The target is Protease synthase and sporulation negative regulatory protein PAI 1, from Streptococcus.

Target sequence: MIRKVEKADVGVLSKIAKQTFRETFAHDNTEEQLQEYFEEAYSLKTLLTELENPESETYFIMHEEYIAGFLKVNWGSAQTERELEDAFEIQRLYVLQKFQDA

Starting minibinder: QLRPPPRIRFPRKGKGRKEERRRNIRRLLERVAEFLREYGFSEEQLEAIKEDLEELLERQGPQKYELIIEEGETEYRRWRRR

Predicted structure:
Amino acid sequence: MIRKVEKADVGVLSKIAKQTFRETFAHDNTEEQLQEYFEEAYSLKTLLTELENPESETYFIMHEEYIAGFLKVNWGSAQTERELEDAFEIQRLYVLQKFQDA
Amino acid sequence: QLRPPPRIRFPRKGKGRKEERRRNIRRLLERVAEFLREYGFSEEQLEAIKEDLEELLERQGPQKYELIIEEGETEYRRWRRR
Repeated sequence: MIRKVEKADVGVLSKIAKQTFRETFAHDNTEEQLQEYFEEAYSLKTLLTELENPESETYFIMHEEYIAGFLKVNWGSAQTERELEDAFEIQRLYVLQKFQDA
Repeated sequence: QLRPPPRIRFPRKGKGRKEERRRNIRRLLERVAEFLREYGFSEEQLEAIKEDLEELLERQGPQKYELIIEEGETEYRRWRRR
């Protein structure tokens, strides 16, 4: 199931976003490269701004009582590439490695 | 090997929007399920996530939203090129 992320959840969102991102990309990137990205993309300020955008929503992906990952959806002017009228964009979809079965 | 998550965008199209929207939602749900299945989610978990995501799309969708599924470059790779 999924649960909407609210502004009060931004600290948890930041931690989950950084961890899922590190798990996905650490093999191909240095810690310095990851930290540069985190400071721009997953800072509390940036994430709060995104959560305040009425044309974007972020959801935790729940596994029982645990947060297993998250997804971010955008429309209208919140789209990150060429804006398509009346379009819905899934920008992010990440899952923590410990919820990934072999 | 892990890969970046796909980006999926869904532009509006004209006639037949209600049926087309449902078809596009179904296609989105299957693409999300395929992605999550690689992470080891069970079919029961995938069904629950698909149901919640379908409700999200219908709640967020005034009848104007259309769904276009396209593969794009990940946000991170685009950021790296700057």

Every structure and binding outcome described here is a computational prediction, not a measurement.

Problem: Does Y39L/Q45H/W79Y hurt the minibinder's binding?

Solution: Yes, it is predicted to hurt, and the starting design remains the incumbent, the best so far. The mutations fall in the binder's first, second and third helices, respectively. Neither design can be placed on the target with confidence, so there are no reliable contacts to explain the difference.

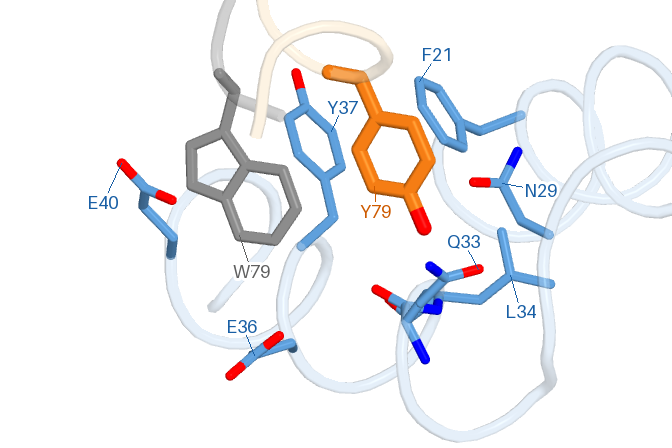
W79Y, with the old side chain in gray, the new one in orange and target residues, including F21, Y37 and E40, in blue. Throughout, dashed lines are the polar contacts of just the one model drawn; only those that persist from model to model count as bonds in the text.

Problem: Should P11E go into the affinity-maturation round?

Solution: Yes; it seems to boost predicted binding, and this design becomes the incumbent. The binder now has a credible placement, with E11 on its strand forming a salt bridge to target R82 and resting against target L84. Either the new charge or a backbone freed from proline's ring could be responsible.

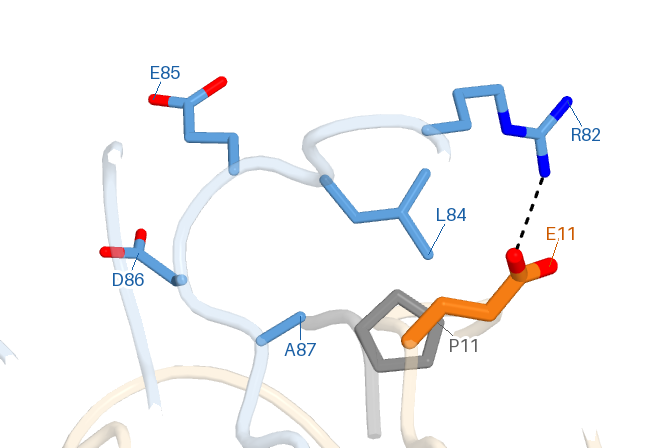
P11E beside target R82, L84 and E85.

Problem: Verdict on Q45M?

Solution: Strongly beneficial in the prediction, so it is carried forward. In the binder's second helix, Q45 makes a hydrogen bond to target H63. Methionine trades that for contact with target I61 and V95, and its flexible, nonpolar chain probably suits this greasy patch better than an amide does. The gain comes even though binder R9 loses a hydrogen bond to target Q79.

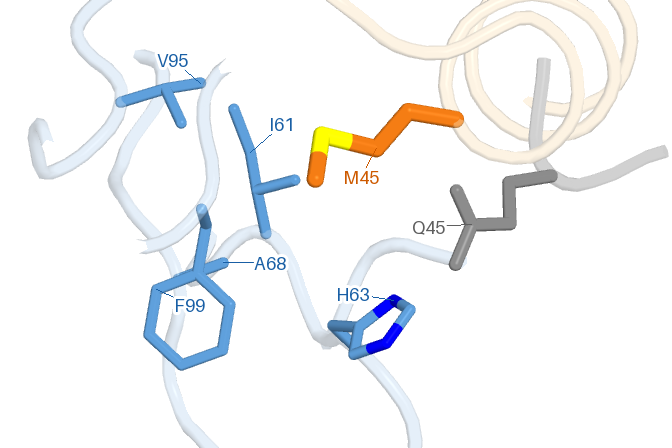
Q45M among target I61, H63 and V95.

Problem: Is E11P/R12K/T74D a gain, a loss or neutral for binding?

Solution: A large predicted loss, and the incumbent stands. The binder shifts on the target. Its residue 11 loses a faint contact with target D86 and A87, loop residue 12 loses its backbone hydrogen bond to target D86, and loop residue 74 leaves target F25. Binder F10, F41 and M45 also give up nonpolar contacts. This design alone cannot tell us which mutation is to blame.

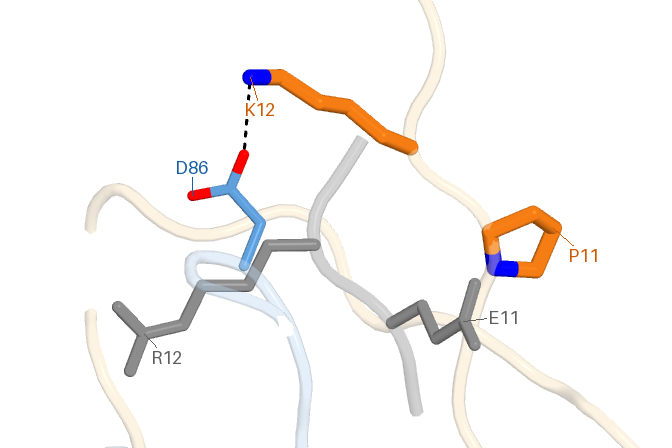
R12K and E11P near target D86, with the old binder superimposed on the new pose.

Problem: Could you tell me whether E11P alone improves affinity for the target?

Solution: No, predicted affinity drops sharply, so E11 stays. The glutamate only grazes target D86 and A87, yet restoring proline leaves the binder without a reliable placement. Such light contacts hardly explain the result. Proline may disturb the strand in this version of the binder, since it restricts the backbone and has no amide hydrogen.

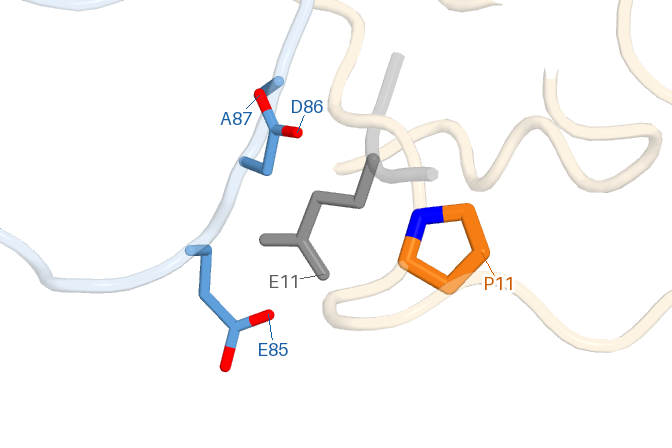
E11P near target E85, D86 and A87, with the variant superimposed on the earlier pose.

Problem: Does P5R/F41L/Y76F give better affinity than the incumbent has?

Solution: No, much poorer predicted affinity. In the binder's loops, R5 keeps proline's contact with target Y94, while the smaller L41 holds target V95 but no longer reaches target L93. In the third helix, F76 stays against target F21, F25 and Y37 and adds L34, but lacks the hydroxyl that bonds to target N29. Binder L2 and P4 lose contacts too. Any of these losses could matter, and none of the mutations is kept.

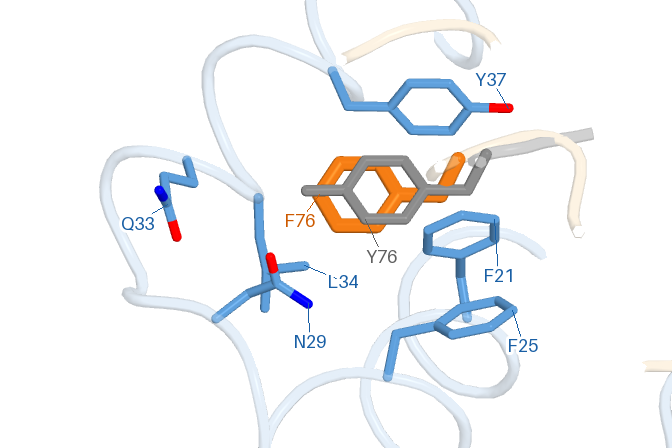
Y76F among target F21, F25, N29 and Y37.

Problem: Does R12K alone hurt binding?

Solution: No, predicted binding is essentially unchanged, and the incumbent keeps R12. Lysine preserves the packing and backbone hydrogen bond with target D86 and adds a salt bridge to it. Either long, positive side chain seems to suit this acidic neighbor, making R12K an unlikely sole cause of the E11P/R12K/T74D loss.

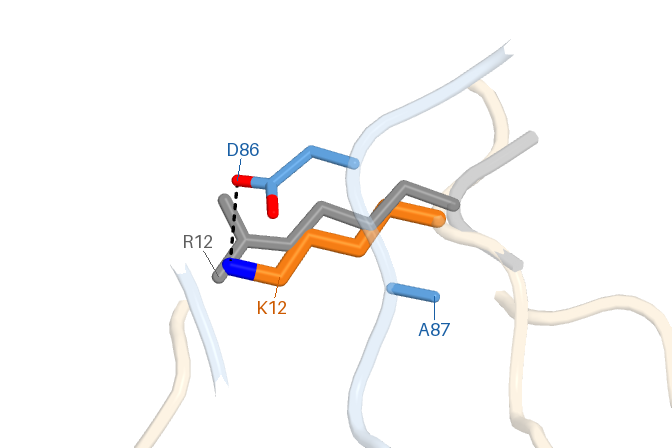
R12K beside target D86 and A87.

Problem: Should F10V go into the affinity-maturation round?

Solution: No; it seems to undermine predicted binding severely. On the binder's strand, F10 pairs its backbone with target F88 and lays its ring against target F88 and I90. Valine keeps the hydrogen bond but loses the packing, and binder G40, F41 and M45 shed contacts as well. Although valine is comfortable in strands, it is probably too short to cover this surface.

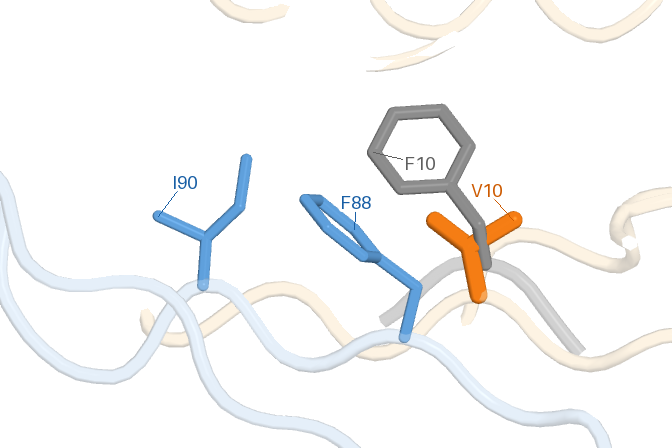
F10V beside target F88 and I90.

Problem: Verdict on D52L?

Solution: Beneficial, as modelled, and it joins the incumbent. In the second helix, D52 touches target I2 and hydrogen-bonds to its backbone. Leucine gives up that bond but nestles against target I2, Y59 and L71, while binder A48 and I49 also come to touch target I2. As at position 45, a hydrophobic patch appears to reward nonpolar coverage over a polar bond.

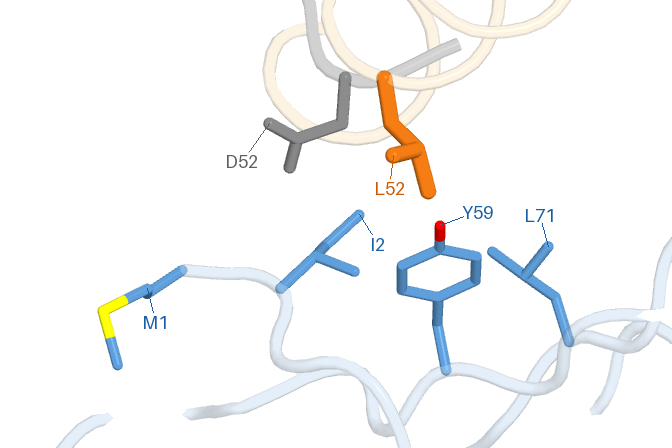
D52L among target I2, Y59 and L71.

Problem: How should E11P/Y39L/T74D be labelled for binding: gain, loss or neutral?

Solution: A predicted gain, and all three mutations are carried forward. In the outgoing incumbent, E11 sits near the like-charged target E85; proline removes that repulsion and just brushes target D86 and A87. Binder residue 39 still only grazes target Q100, while D74 lies more firmly against target F25 than threonine does. Next door, binder E75 leaves target Q91 and gains contacts with target Y37, Y42 and R92.

No single mutation can take the credit. Each has already appeared in a losing design, E11P even by itself, so a mutation's effect seems to depend on the sequence around it.

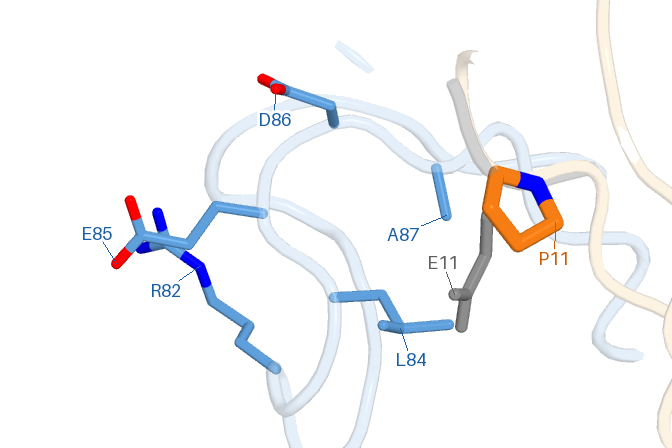
E11P near target E85, D86 and A87.

Problem: Can you say whether L39K improves the binder's affinity?

Solution: No, computed affinity drops steeply, and L39 stays. Both side chains, in the first helix, merely skim target Q100, so local contacts do not explain the drop. Farther away, binder R7 loses its salt bridge to target E89 and binder L52 parts from target L71, suggesting an indirect effect.

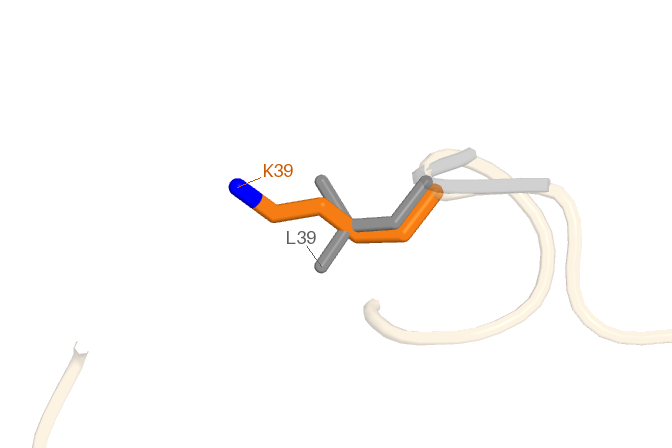
L39K, with no target residue near enough to draw.

Problem: Does Q60M give better affinity than the incumbent has?

Solution: No, far poorer affinity is predicted. Both residues lie against target W75 and F88 from the second helix, which leaves the cause unclear. Elsewhere, binder M45 leaves target I61, and binder E75 and R78 lose hydrogen bonds to target Y42 and T80, respectively. The swap that helps at position 45 does not transfer here, even with aromatic neighbors.

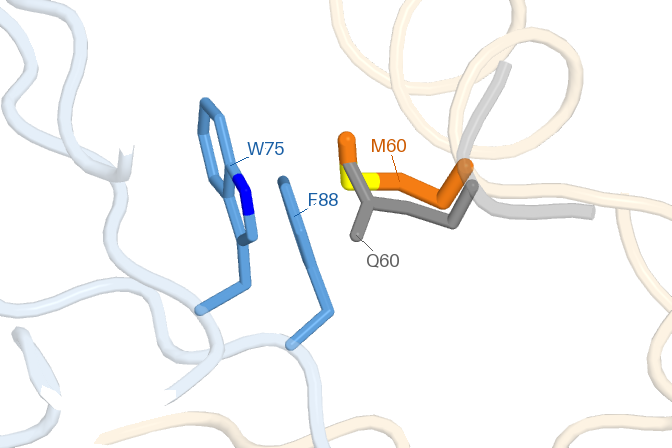
Q60M beside target W75 and F88.

Problem: Does E75Y hurt binding?

Solution: Yes, it hurts modelled binding, so E75 is retained. From the third helix, this glutamate hydrogen-bonds to target Y37, Y42 and Y94 and forms a salt bridge with target R92. Tyrosine makes no lasting contact, presumably because a bulky, neutral ring cannot replace a carboxylate among these donors. Binder W79 picks up target F21 and F25, but that does not make up the difference.

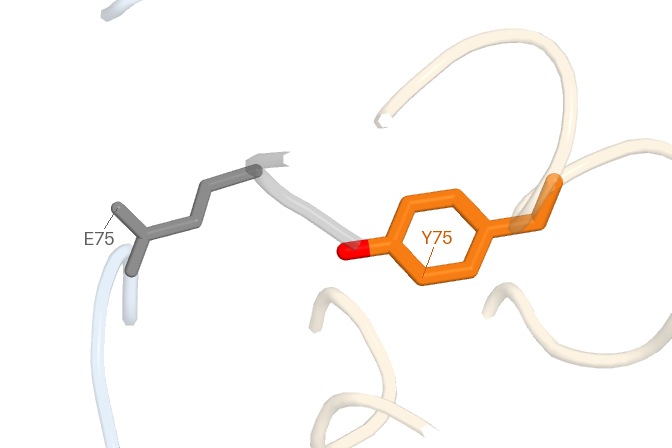
E75Y, with the old binder superimposed on the new pose and no target residue near enough to draw.

Problem: Should S42N go into the affinity-maturation round?

Solution: Optional; predicted binding seems unaffected, and the incumbent keeps serine. This loop residue only brushes target D101, and asparagine adds an equally faint touch on target F99. Exchanging small polar residues at the rim apparently changes little.

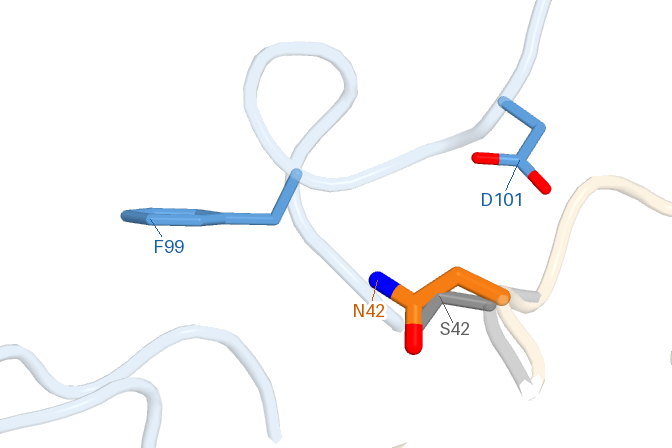
S42N near target F99 and D101.

Problem: Verdict on R12L?

Solution: Highly detrimental in the prediction, so it is dropped. Arginine holds target D86 through a backbone hydrogen bond and a salt bridge, and leucine keeps neither. Binder L52 and E75 also lose contacts. Since lysine is tolerated in an earlier design, positive charge probably helps hold this loop where its backbone can pair.

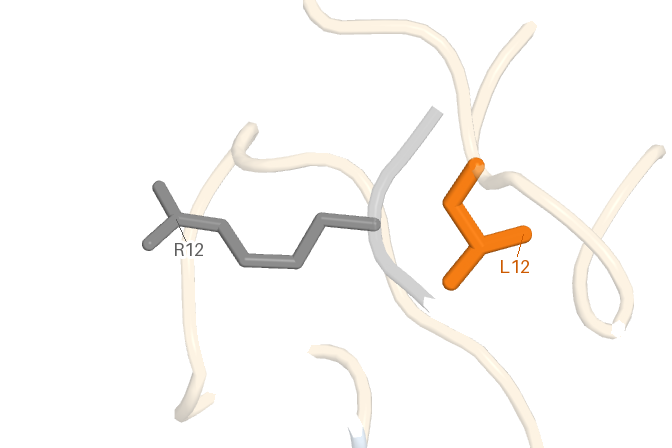
R12L, with the old binder overlaid on the new pose and no target residue within drawing range.

Problem: Is M45W/I49V/L56D a gain, a loss or neutral for binding?

Solution: A heavy predicted loss, leaving the incumbent in place. All three positions line the second helix: M45 meets target I61, V95 and F99, I49 meets target I61, and L56 meets target Y59 and F88. The variant has no dependable placement. Tryptophan may crowd its site, valine may fall short and aspartate may bury a charge, but their effects cannot be separated.

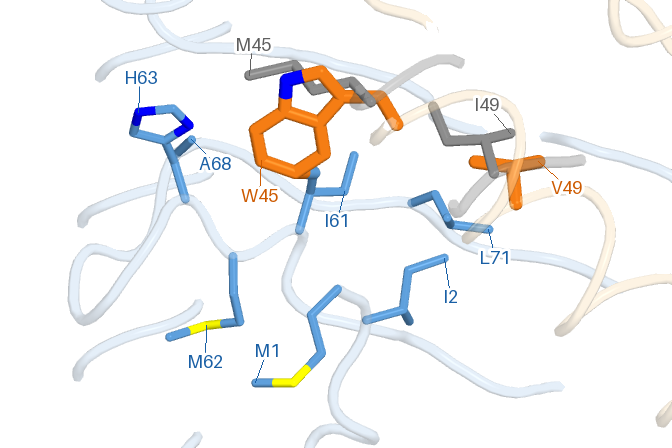
M45W and I49V near target I2, I61, H63 and L71.

Problem: Could you tell me whether F10N improves affinity?

Solution: No, expected affinity falls a long way, and F10 stays. Asparagine loses both the packing against target F88 and I90 and the backbone bond to target F88. The binder shifts, with its L2, P4 and P5 losing contacts. Together with F10V, this suggests that the position needs a side chain both large and nonpolar.

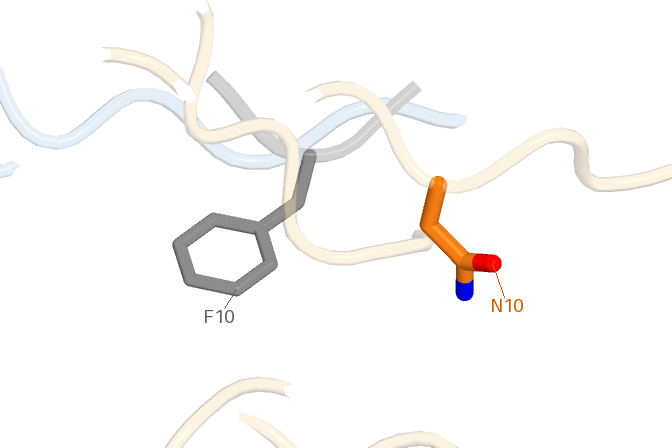
F10N, with the old binder superimposed on the new pose and no target residue close enough to show.

Problem: Does L52M give better affinity than the incumbent has?

Solution: No, poorer predicted affinity. Methionine touches the same target residues as leucine, I2, Y59 and L71, so the contacts alone do not explain it. Branched leucine may fit more snugly, or have less flexibility to lose on binding.

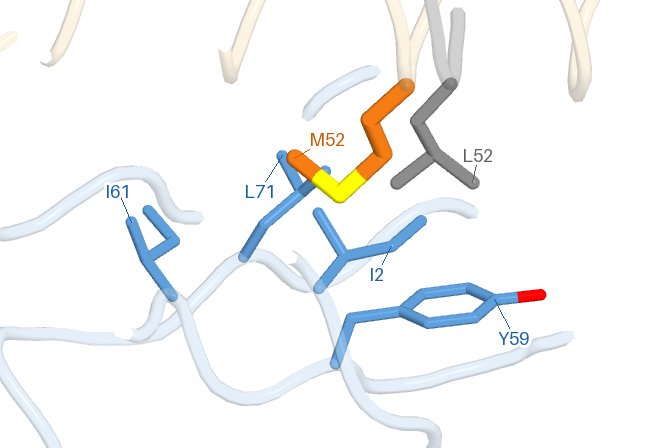
L52M among target I2, Y59, I61 and L71.

Problem: Does L57P hurt binding?

Solution: Yes, it is predicted to hurt badly, and it is not kept. Binder L57 rests against target F88, whereas the proline variant cannot be placed reliably. Proline breaks a helix's backbone hydrogen bonding, so it probably distorts the second helix as well as removing leucine's contact.

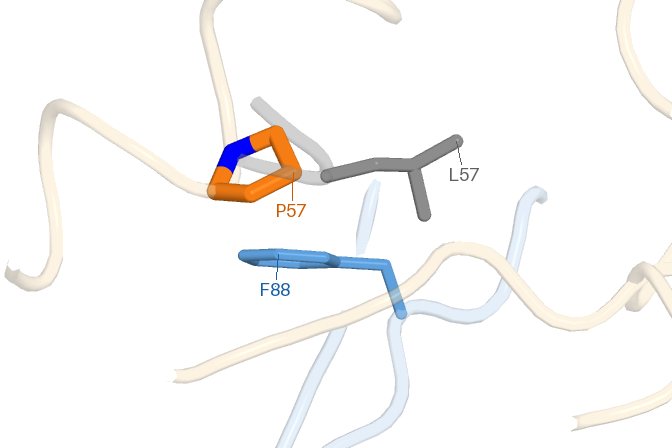
L57P beside target F88.

The best design overall is the incumbent established by E11P/Y39L/T74D. Relative to the start it carries Y39L/Q45M/D52L/T74D, with position 11 back at proline. Its modelled interface is confident, and its predicted binding is far better than the starting design's.

Final sequence: QLRPPPRIRFPRKGKGRKEERRRNIRRLLERVAEFLRELGFSEEMLEAIKELLEELLERQGPQKYELIIEEGEDEYRRWRRR

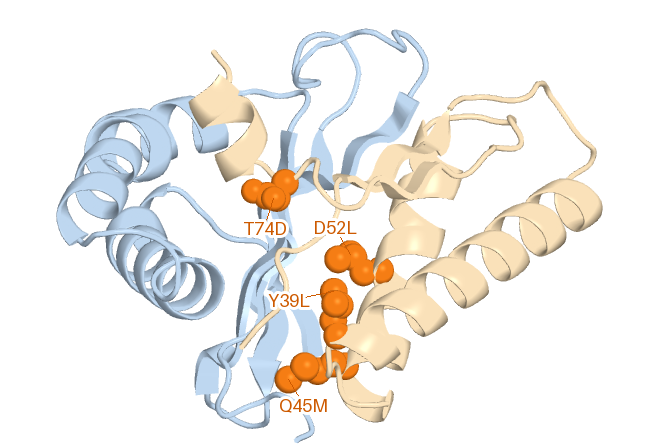
The final complex, with the target in pale blue, the binder in pale orange and side chains that differ from the start as orange spheres.

The predictions favor a binder whose second helix covers the target's hydrophobic strands. The clearest gains there come from methionine at 45, against target I61, V95 and F99, and leucine at 52, against target I2, Y59 and L71. Binder F41, I49, L56 and L57 extend that nonpolar face. They also favor backbone pairing along the binder's strand and the loop after it, with a large aromatic at 10 over target F88 and I90, and arginine or lysine at 12 beside target D86. In the third helix, they favor glutamate at 75 facing target R92 and the nearby tyrosines, with binder Y76 against target F21, F25 and Y37.

They disfavor small or polar residues at binder position 10, leucine at 12, tyrosine at 75 and proline at 57. Lysine at 39 and methionine at 52 or 60 also fare worse, although their local contacts look unchanged. Proline at 11 is acceptable only in some sequence contexts, so it needs checking in each new design.